The target is a head-tail connector protein from Hymenobacter, possibly a single domain of it. The site combines its N-terminal segment, a helical surface and nearby loops, and the binder is a 116-residue nanobody.

Target sequence: MPLPITLADAKAQCRIPDRDTAEDALLQSYLVVAGAVFEKLSKRSFDATGDEALTAGELAIAGQWLLLMVAHLYDTRQPVITDVRAVSVEVPKTLDFLMDLIRVPSL

Starting nanobody: QVQLVESGGGLVRTGGSLRLSCAASGSSLIVYYMKWYRQAPGLQREWIATIRFTGSTKYASSVEGRFTGSRENEETVYLYLNNLEPEDTAVYYCEVGYFGSPESYWGQGTQVTVSS

The two are predicted to dock like this:
Amino acid sequence: MPLPITLADAKAQCRIPDRDTAEDALLQSYLVVAGAVFEKLSKRSFDATGDEALTAGELAIAGQWLLLMVAHLYDTRQPVITDVRAVSVEVPKTLDFLMDLIRVPSL
Amino acid sequence: QVQLVESGGGLVRTGGSLRLSCAASGSSLIVYYMKWYRQAPGLQREWIATIRFTGSTKYASSVEGRFTGSRENEETVYLYLNNLEPEDTAVYYCEVGYFGSPESYWGQGTQVTVSS
Repeated sequence: MPLPITLADAKAQCRIPDRDTAEDALLQSYLVVAGAVFEKLSKRSFDATGDEALTAGELAIAGQWLLLMVAHLYDTRQPVITDVRAVSVEVPKTLDFLMDLIRVPSL
Repeated sequence: QVQLVESGGGLVRTGGSLRLSCAASGSSLIVYYMKWYRQAPGLQREWIATIRFTGSTKYASSVEGRFTGSRENEETVYLYLNNLEPEDTAVYYCEVGYFGSPESYWGQGTQVTVSS
């Protein structure tokens, strides 16, 4: 399964009208960064199948995390990242509660 | 209109090799994954390989060690089929998924036939 949010969802989160396409490429770059950071932190991926797949509830939580992360990147005008394997972006601590619901905690 | 085209299928003898390719076009969105599947006559479609946006790959146990996926660019991947066996005879399909879209897209398939 691809990501649980669309480019239109990201634009709505950032209060950008649908017909305003001036920053579509930038927001797409932030979606890629947010997706890469999600996978690094959660150790989960959206394309996983079988026992490793996210549940419908986990996808909803992940979708909210992605939207808030994209909005954070947009609000702080983070640089465009060209190598997704090298992504190192500070994640707001206010998003930790969503991540903890997806990532199995260590005891 | 997203278009996804598989190619490179054909007839080979047991022990032979083929290179399949899958090319996506028609989207401004960035590719999240490209996956390979196959369907033999009378069987259900089987996942065989995933090539992710990071370049990372994963394989079904039935083909691991014999098949290798690689990413040529953001919209094109290859599947190298080595040491082919008659049981590998199938139509091979590619699936593409994108960042920023909940939908995925499929090609029409390319036939691989392995003779004894």

Residues are numbered sequentially along each chain, not by an antibody scheme, and all substitutions are in the nanobody. Nothing here is measured: structures and binding effects alike are computed predictions.

Problem. What does Phe99→Leu/Ser104→Thr, in CDR3, do to the starting design?

Solution. The calculation strongly disfavors it and finds no reliable pose. Phe99 originally rests against the target's Leu3 and Val32, with a backbone hydrogen bond to Gln28, while Ser104 has no steady partner. The smaller leucine may underfill that hydrophobic patch, although the two effects cannot be separated.

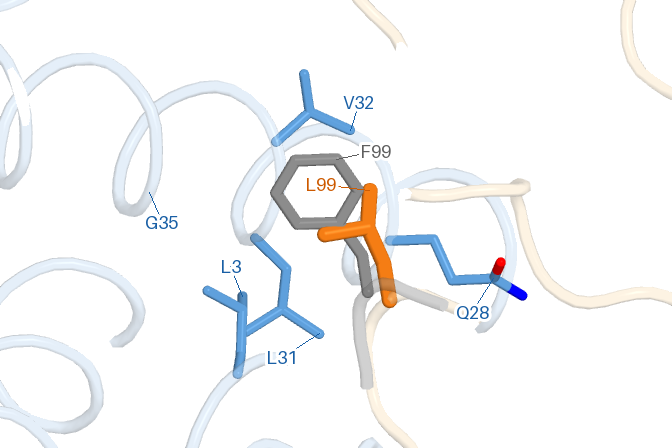
Phe99→Leu near the target's Leu3, Gln28 and Val32, with the old side chain gray, the new one orange and target residues blue. These views use one predicted model apiece and draw its polar contacts as dashes; the text goes by what most predictions agree on, which may be fewer bonds.

Problem. Suppose the leucine has a different companion, as in Tyr98→Arg/Phe99→Leu?

Solution. This variant also scores far below the start, with its placement uncertain. Tyr98 only grazes the target's Pro2 and Leu3, so the shared loss of the Phe99 ring is the likelier cause.

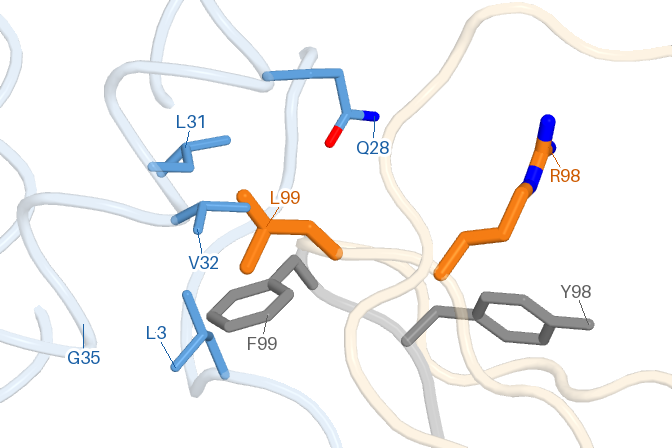
Tyr98→Arg/Phe99→Leu, with the target's Leu3, Gln28, Leu31 and Val32.

Problem. How does Gly97→Ser/Phe99→Thr fare in the same loop?

Solution. Predicted affinity decreases sharply, and no dependable complex emerges. Gly97 merely brushes the target's Pro2. Threonine, short and partly polar, would be a poor substitute for a ring lying on Leu3 and Val32. All these variants point to Phe99, though none changes it alone.

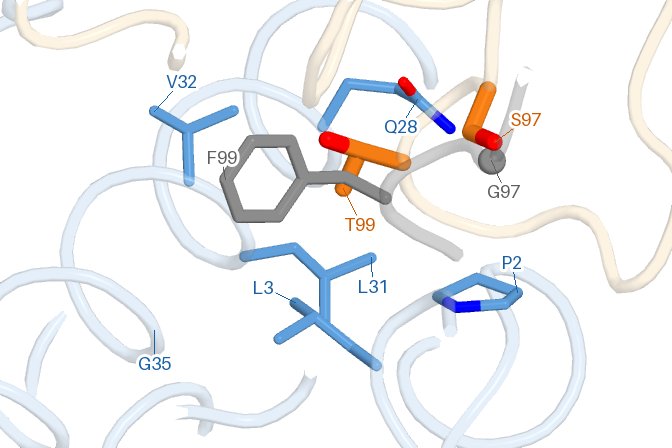
Gly97→Ser/Phe99→Thr, with the target's Pro2, Leu3, Gln28 and Val32.

Problem. What follows from Tyr33→Ile/Pro102→Leu, in CDR1 and CDR3?

Solution. The pair is predicted to be deleterious. Ile33 keeps the tyrosine's contact with the target's Asp47 but loses Pro2, while Leu102 adds the target's Pro4 to the proline's contact with Thr6. The binder's Arg52 gains a hydrogen bond to Ser45, but its Tyr32 loses packing against Glu39 and a hydrogen bond to the Phe46 backbone. The CDR1 losses may outweigh the gains.

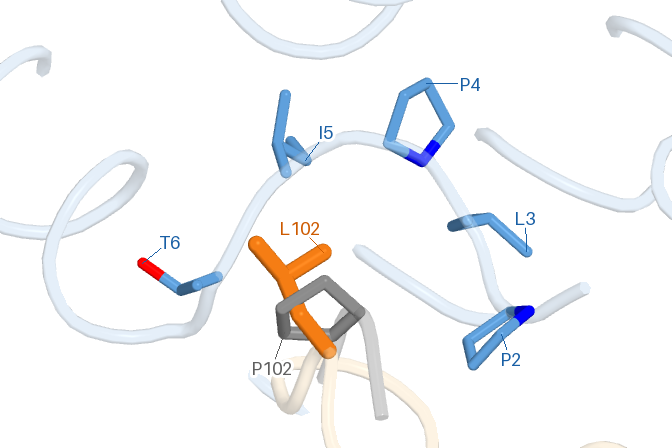
Pro102→Leu beside the target's Pro4, Ile5 and Thr6.

Problem. How does CDR1 respond to Leu29→Trp/Lys35→Met?

Solution. The variant scores far below the start and cannot be docked with confidence. Leu29 lies against the target's Gln28, and Lys35 donates a hydrogen bond to the backbone of its Asp47. Methionine cannot make that bond, and tryptophan may be too bulky; either could be responsible.

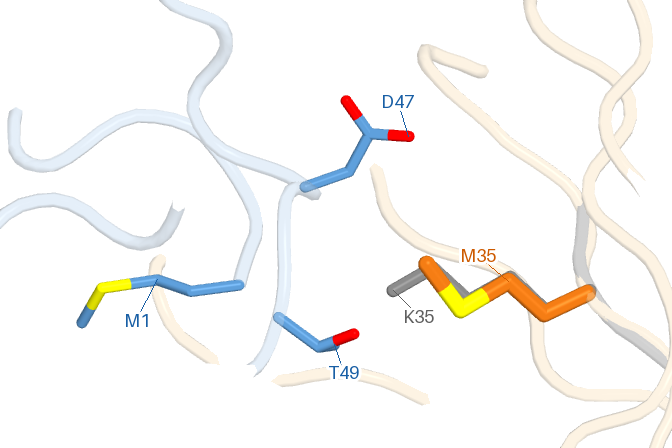
Lys35→Met, with the variant laid onto the earlier pose, near the target's Met1, Asp47 and Thr49.

Problem. Neither Ser56 in CDR2 nor Ser104 in CDR3 steadily touches the target. What does Ser56→Glu/Ser104→Asn do?

Solution. The calculation favors it, making it the best design so far. Glu56 still has no partner, but the longer Asn104 reaches the target's Pro2, and the binder's Phe53 picks up Val32. The extra packing may explain the gain, though neither substitution can claim it alone.

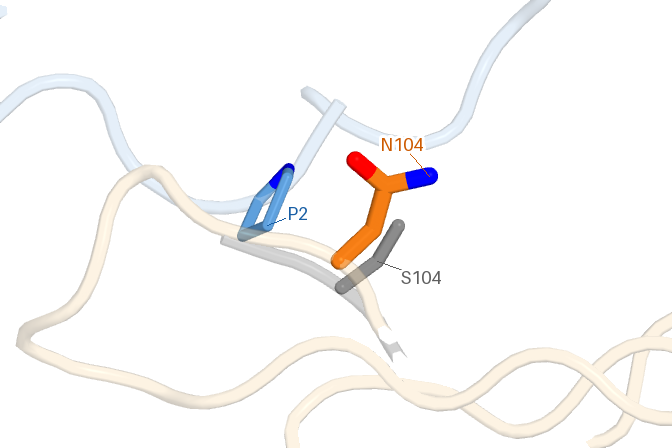
Ser104→Asn beside the target's Pro2.

Problem. On this new background, what comes of Leu29→Asn/Pro102→Arg?

Solution. Predicted affinity increases, and both substitutions are carried forward. Leu29 touches the target's Leu7 and Gln28; Asn29 gives up Leu7 but adds a hydrogen bond to Gln28, amide to amide being a natural pairing. Arg102 keeps the contact with the target's Thr6, lies along Pro4, hydrogen-bonds to its backbone and forms a salt bridge with Asp9. These additions plausibly outweigh the binder's Thr54 slipping off Arg85.

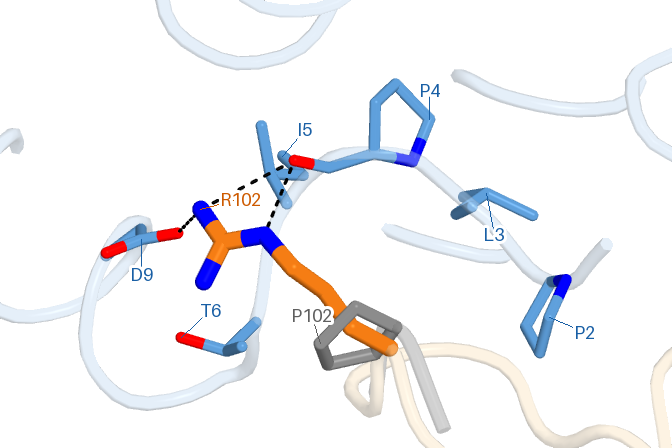
Pro102→Arg, with the target's Pro4, Thr6 and Asp9.

Problem. What happens in CDR3 with Gly100→Thr/Ser101→Val?

Solution. It is predicted to be strongly deleterious, and the pose shifts. Gly100 makes a backbone-to-backbone hydrogen bond with the target's Leu7; Thr100 instead bonds to Gln28 and presses against it and Leu31. Position 101 makes only glancing contact either way. The binder's Tyr32 gains hydrogen bonds to Asp47 but leaves Leu3, while its Asn29 and Ile30 lose their packing against Gln28. A close backbone approach may leave no room for a side chain at 100.

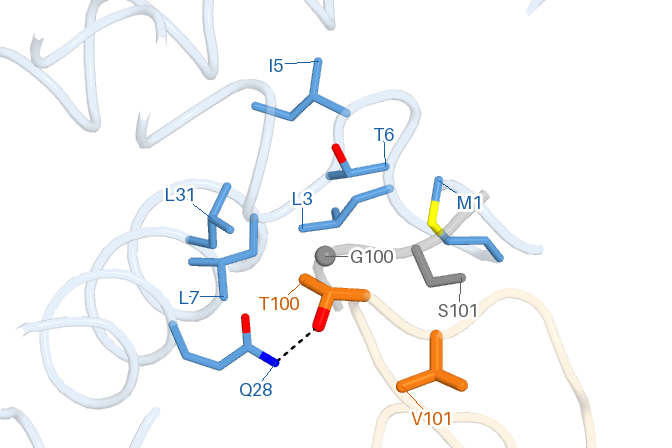
Gly100→Thr/Ser101→Val, with the target's Met1, Leu7, Gln28 and Leu31.

Problem. What is the effect of Gly97→Arg/Arg102→Asn?

Solution. This variant scores below the best design so far and sits differently. Arg97 reaches the target's Leu3, but Asn102 touches only Pro2, giving up the arginine's hold on Pro4, Thr6 and Asp9. The binder's Asn29 trades Gln28 for Thr6 and the Leu7 backbone, its Ser28 bonds to Gln28, and its Tyr33 leaves Met1. Added bulk at 97, lost contacts at 102 or both may drive the rearrangement.

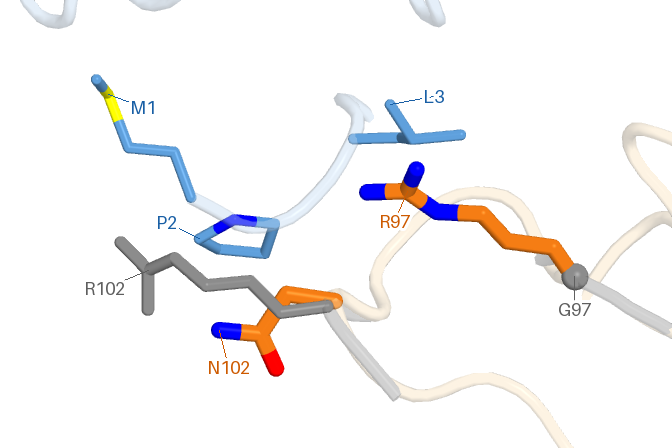
Gly97→Arg/Arg102→Asn, with the old binder laid onto the new pose, near the target's Met1, Pro2 and Leu3.

Problem. What if two tyrosines become aliphatic, in Tyr32→Leu/Tyr98→Ile?

Solution. Predicted affinity decreases greatly, and the model settles on no trustworthy pose. Tyr98 is peripheral, but Tyr32 nestles among the target's Pro2, Leu3, Phe46 and Asp47, hydrogen-bonding to Glu39 and the Phe46 backbone. Leucine has neither ring nor hydroxyl, which probably matters most.

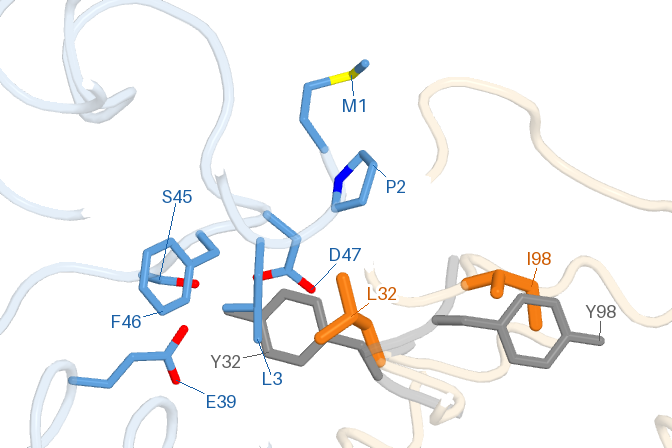
Tyr32→Leu/Tyr98→Ile, with the target's Pro2, Leu3, Glu39, Phe46 and Asp47.

Problem. Where does Thr54→Asp/Arg102→Ser, in CDR2 and CDR3, leave the design?

Solution. It is predicted to be neutral and is not kept. Thr54 skims the target's Val84 and Arg85, whereas Asp54 lies near the like-charged Glu39, with which the binder's Phe53 loses contact. Ser102 gives up the arginine's packing, hydrogen bond and salt bridge. The contacts do not explain why this costs so little.

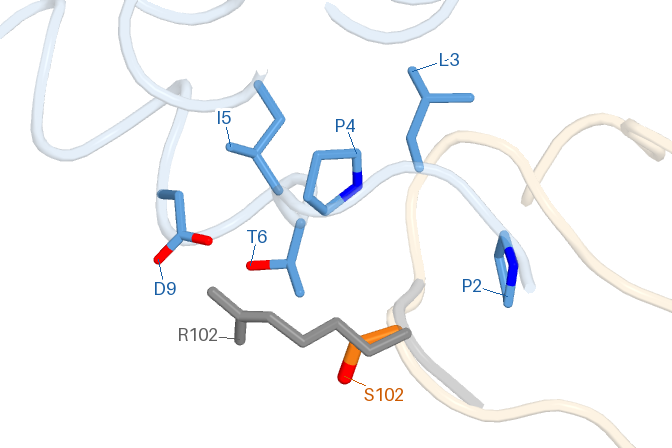
Arg102→Ser, with the target's Pro4, Thr6 and Asp9.

Problem. Each substitution in Tyr32→Phe/Gly100→Ser differs by only an atom or two, hydrogens aside. What is the result?

Solution. The calculation heavily disfavors the pair and leaves its binding mode unresolved. Phenylalanine keeps the ring but lacks the hydroxyl suited to the target's Glu39, and serine adds a side chain where Gly100 meets the target's Leu7 backbone. Either could be to blame.

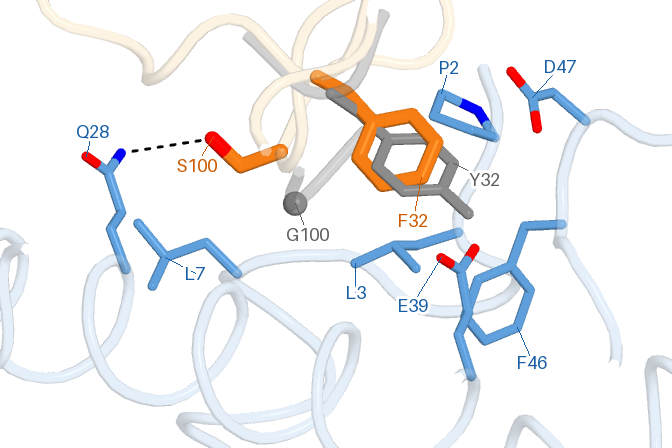
Tyr32→Phe/Gly100→Ser, with the target's Leu7, Glu39 and Phe46.

Problem. What does Thr54→Asp/Arg102→Leu give?

Solution. It is predicted to be beneficial and becomes the best design so far. Asp54, like the threonine, only skims the target's Val84 and Arg85. Leu102 gives up the arginine's polar bonds but lies across the target's Pro4, Ile5 and Thr6. The binder's Ile30 and Phe99 gain backbone hydrogen bonds to Gln28, while its Phe53 leaves Glu39 and its Asn104 leaves Pro2.

This variant differs from the neutral Thr54→Asp/Arg102→Ser only at 102, so leucine is favored over serine, probably for its nonpolar packing. That also casts suspicion on Tyr33→Ile in the earlier Leu102 variant, although the backgrounds differ.

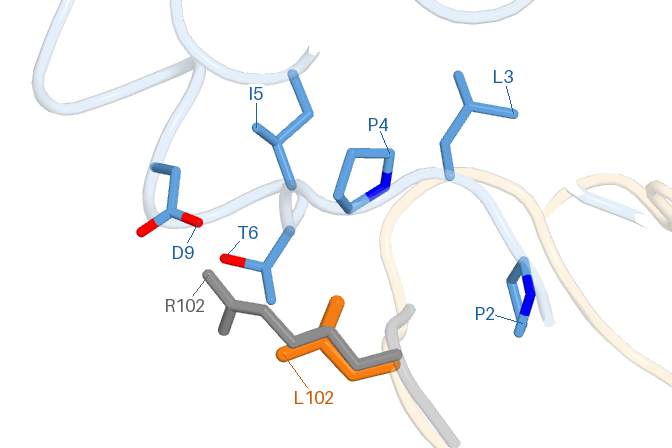
Arg102→Leu beside the target's Pro4, Ile5 and Thr6.

Problem. How does the updated design take Tyr32→Arg/Lys58→Leu?

Solution. The variant scores far below it, with no convincing pose. Arginine could in principle pair with the target's Glu39, but may not reproduce the tyrosine's fit against Pro2, Leu3 and Phe46. Leucine at 58, in CDR2, also removes a salt bridge to the target's Asp47.

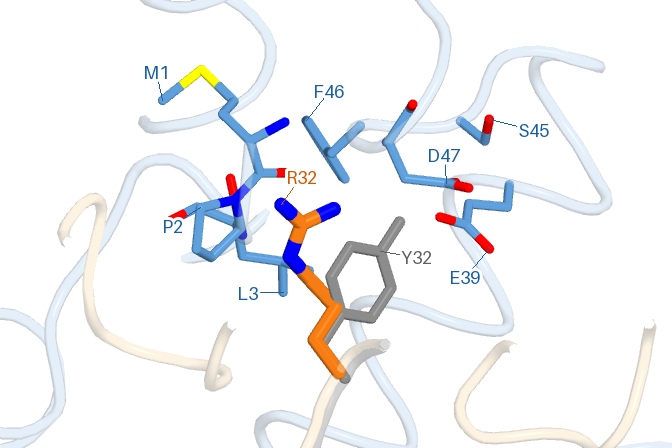
Tyr32→Arg, with the variant laid onto the earlier pose, near the target's Leu3, Glu39, Phe46 and Asp47.

Problem. Histidine offers a ring that can hydrogen-bond. What about Tyr32→His/Tyr98→Gly?

Solution. Predicted affinity decreases steeply, and the placement is unreliable. Being shorter, histidine may not reach the target's Glu39 and Phe46 backbone as tyrosine does. Tyr98 only brushes the target's Pro2, but glycine there could loosen CDR3.

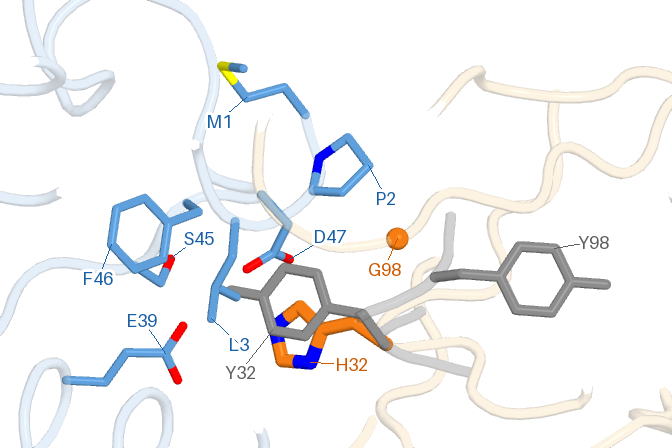
Tyr32→His/Tyr98→Gly, with the variant laid onto the earlier pose, near the target's Pro2, Glu39 and Phe46.

Problem. What does the added bulk of Phe53→Trp/Gly55→Leu do in CDR2?

Solution. The predicted effect is neutral, and the best design so far stands. Trp53 keeps the phenylalanine's contacts with the target's Ala36 and Val84 but loses Val32, and position 55 remains without a steady partner. The larger side chains seem tolerated but find nothing new.

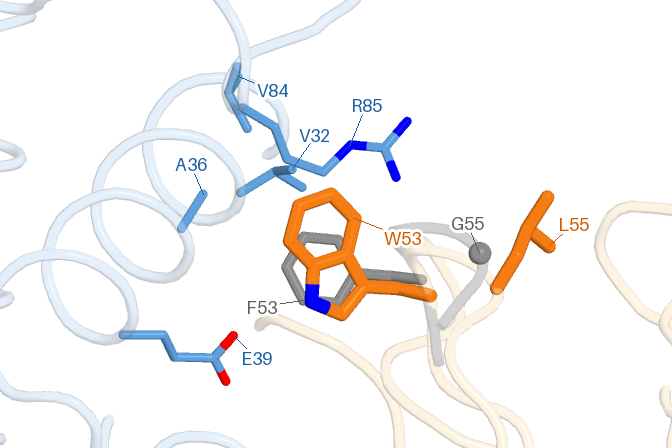
Phe53→Trp/Gly55→Leu, with the target's Val32, Ala36 and Val84.

The best design overall carries Leu29→Asn/Thr54→Asp/Ser56→Glu/Pro102→Leu/Ser104→Asn. It scores far above the start, with a confidently predicted interface.

Final nanobody: QVQLVESGGGLVRTGGSLRLSCAASGSSNIVYYMKWYRQAPGLQREWIATIRFDGETKYASSVEGRFTGSRENEETVYLYLNNLEPEDTAVYYCEVGYFGSLENYWGQGTQVTVSS

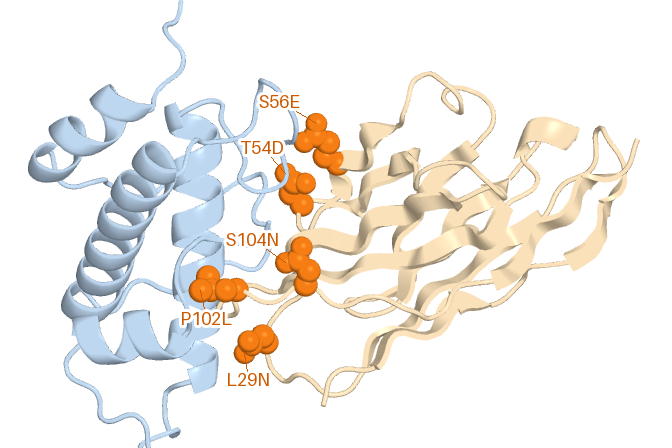
The whole final complex, with the target pale blue, the binder pale orange and side chains that differ from the start as orange spheres.

For this target, the predictions favor a core of Tyr32, Phe99 and Gly100 in the binder. Tyr32 combines packing on the target's Pro2, Leu3 and Phe46 with hydrogen bonds to Glu39 and the Phe46 backbone. Phe99 covers the target's Leu3, Leu31 and Val32, and Gly100 meets its Leu7 backbone. Every variant altering one of these is strongly disfavored, though each carries a second substitution.

Around that core, the favored binder has Asn29 and Ile30 at the target's Gln28, Tyr33 against Met1 and Asp47, and an aromatic residue at 53 against Ala36 and Val84. Its Lys35, Arg52 and Lys58 supply positive charge and hydrogen bonds around the target's acidic Glu39 and Asp47. Position 102 does well with a side chain long enough to lie along the target's Pro4 to Thr6, with leucine in the top design. The predictions argue against replacing the core rings, adding a side chain at 100 or making the lysines nonpolar, and show no gain from extra bulk at 53 and 55.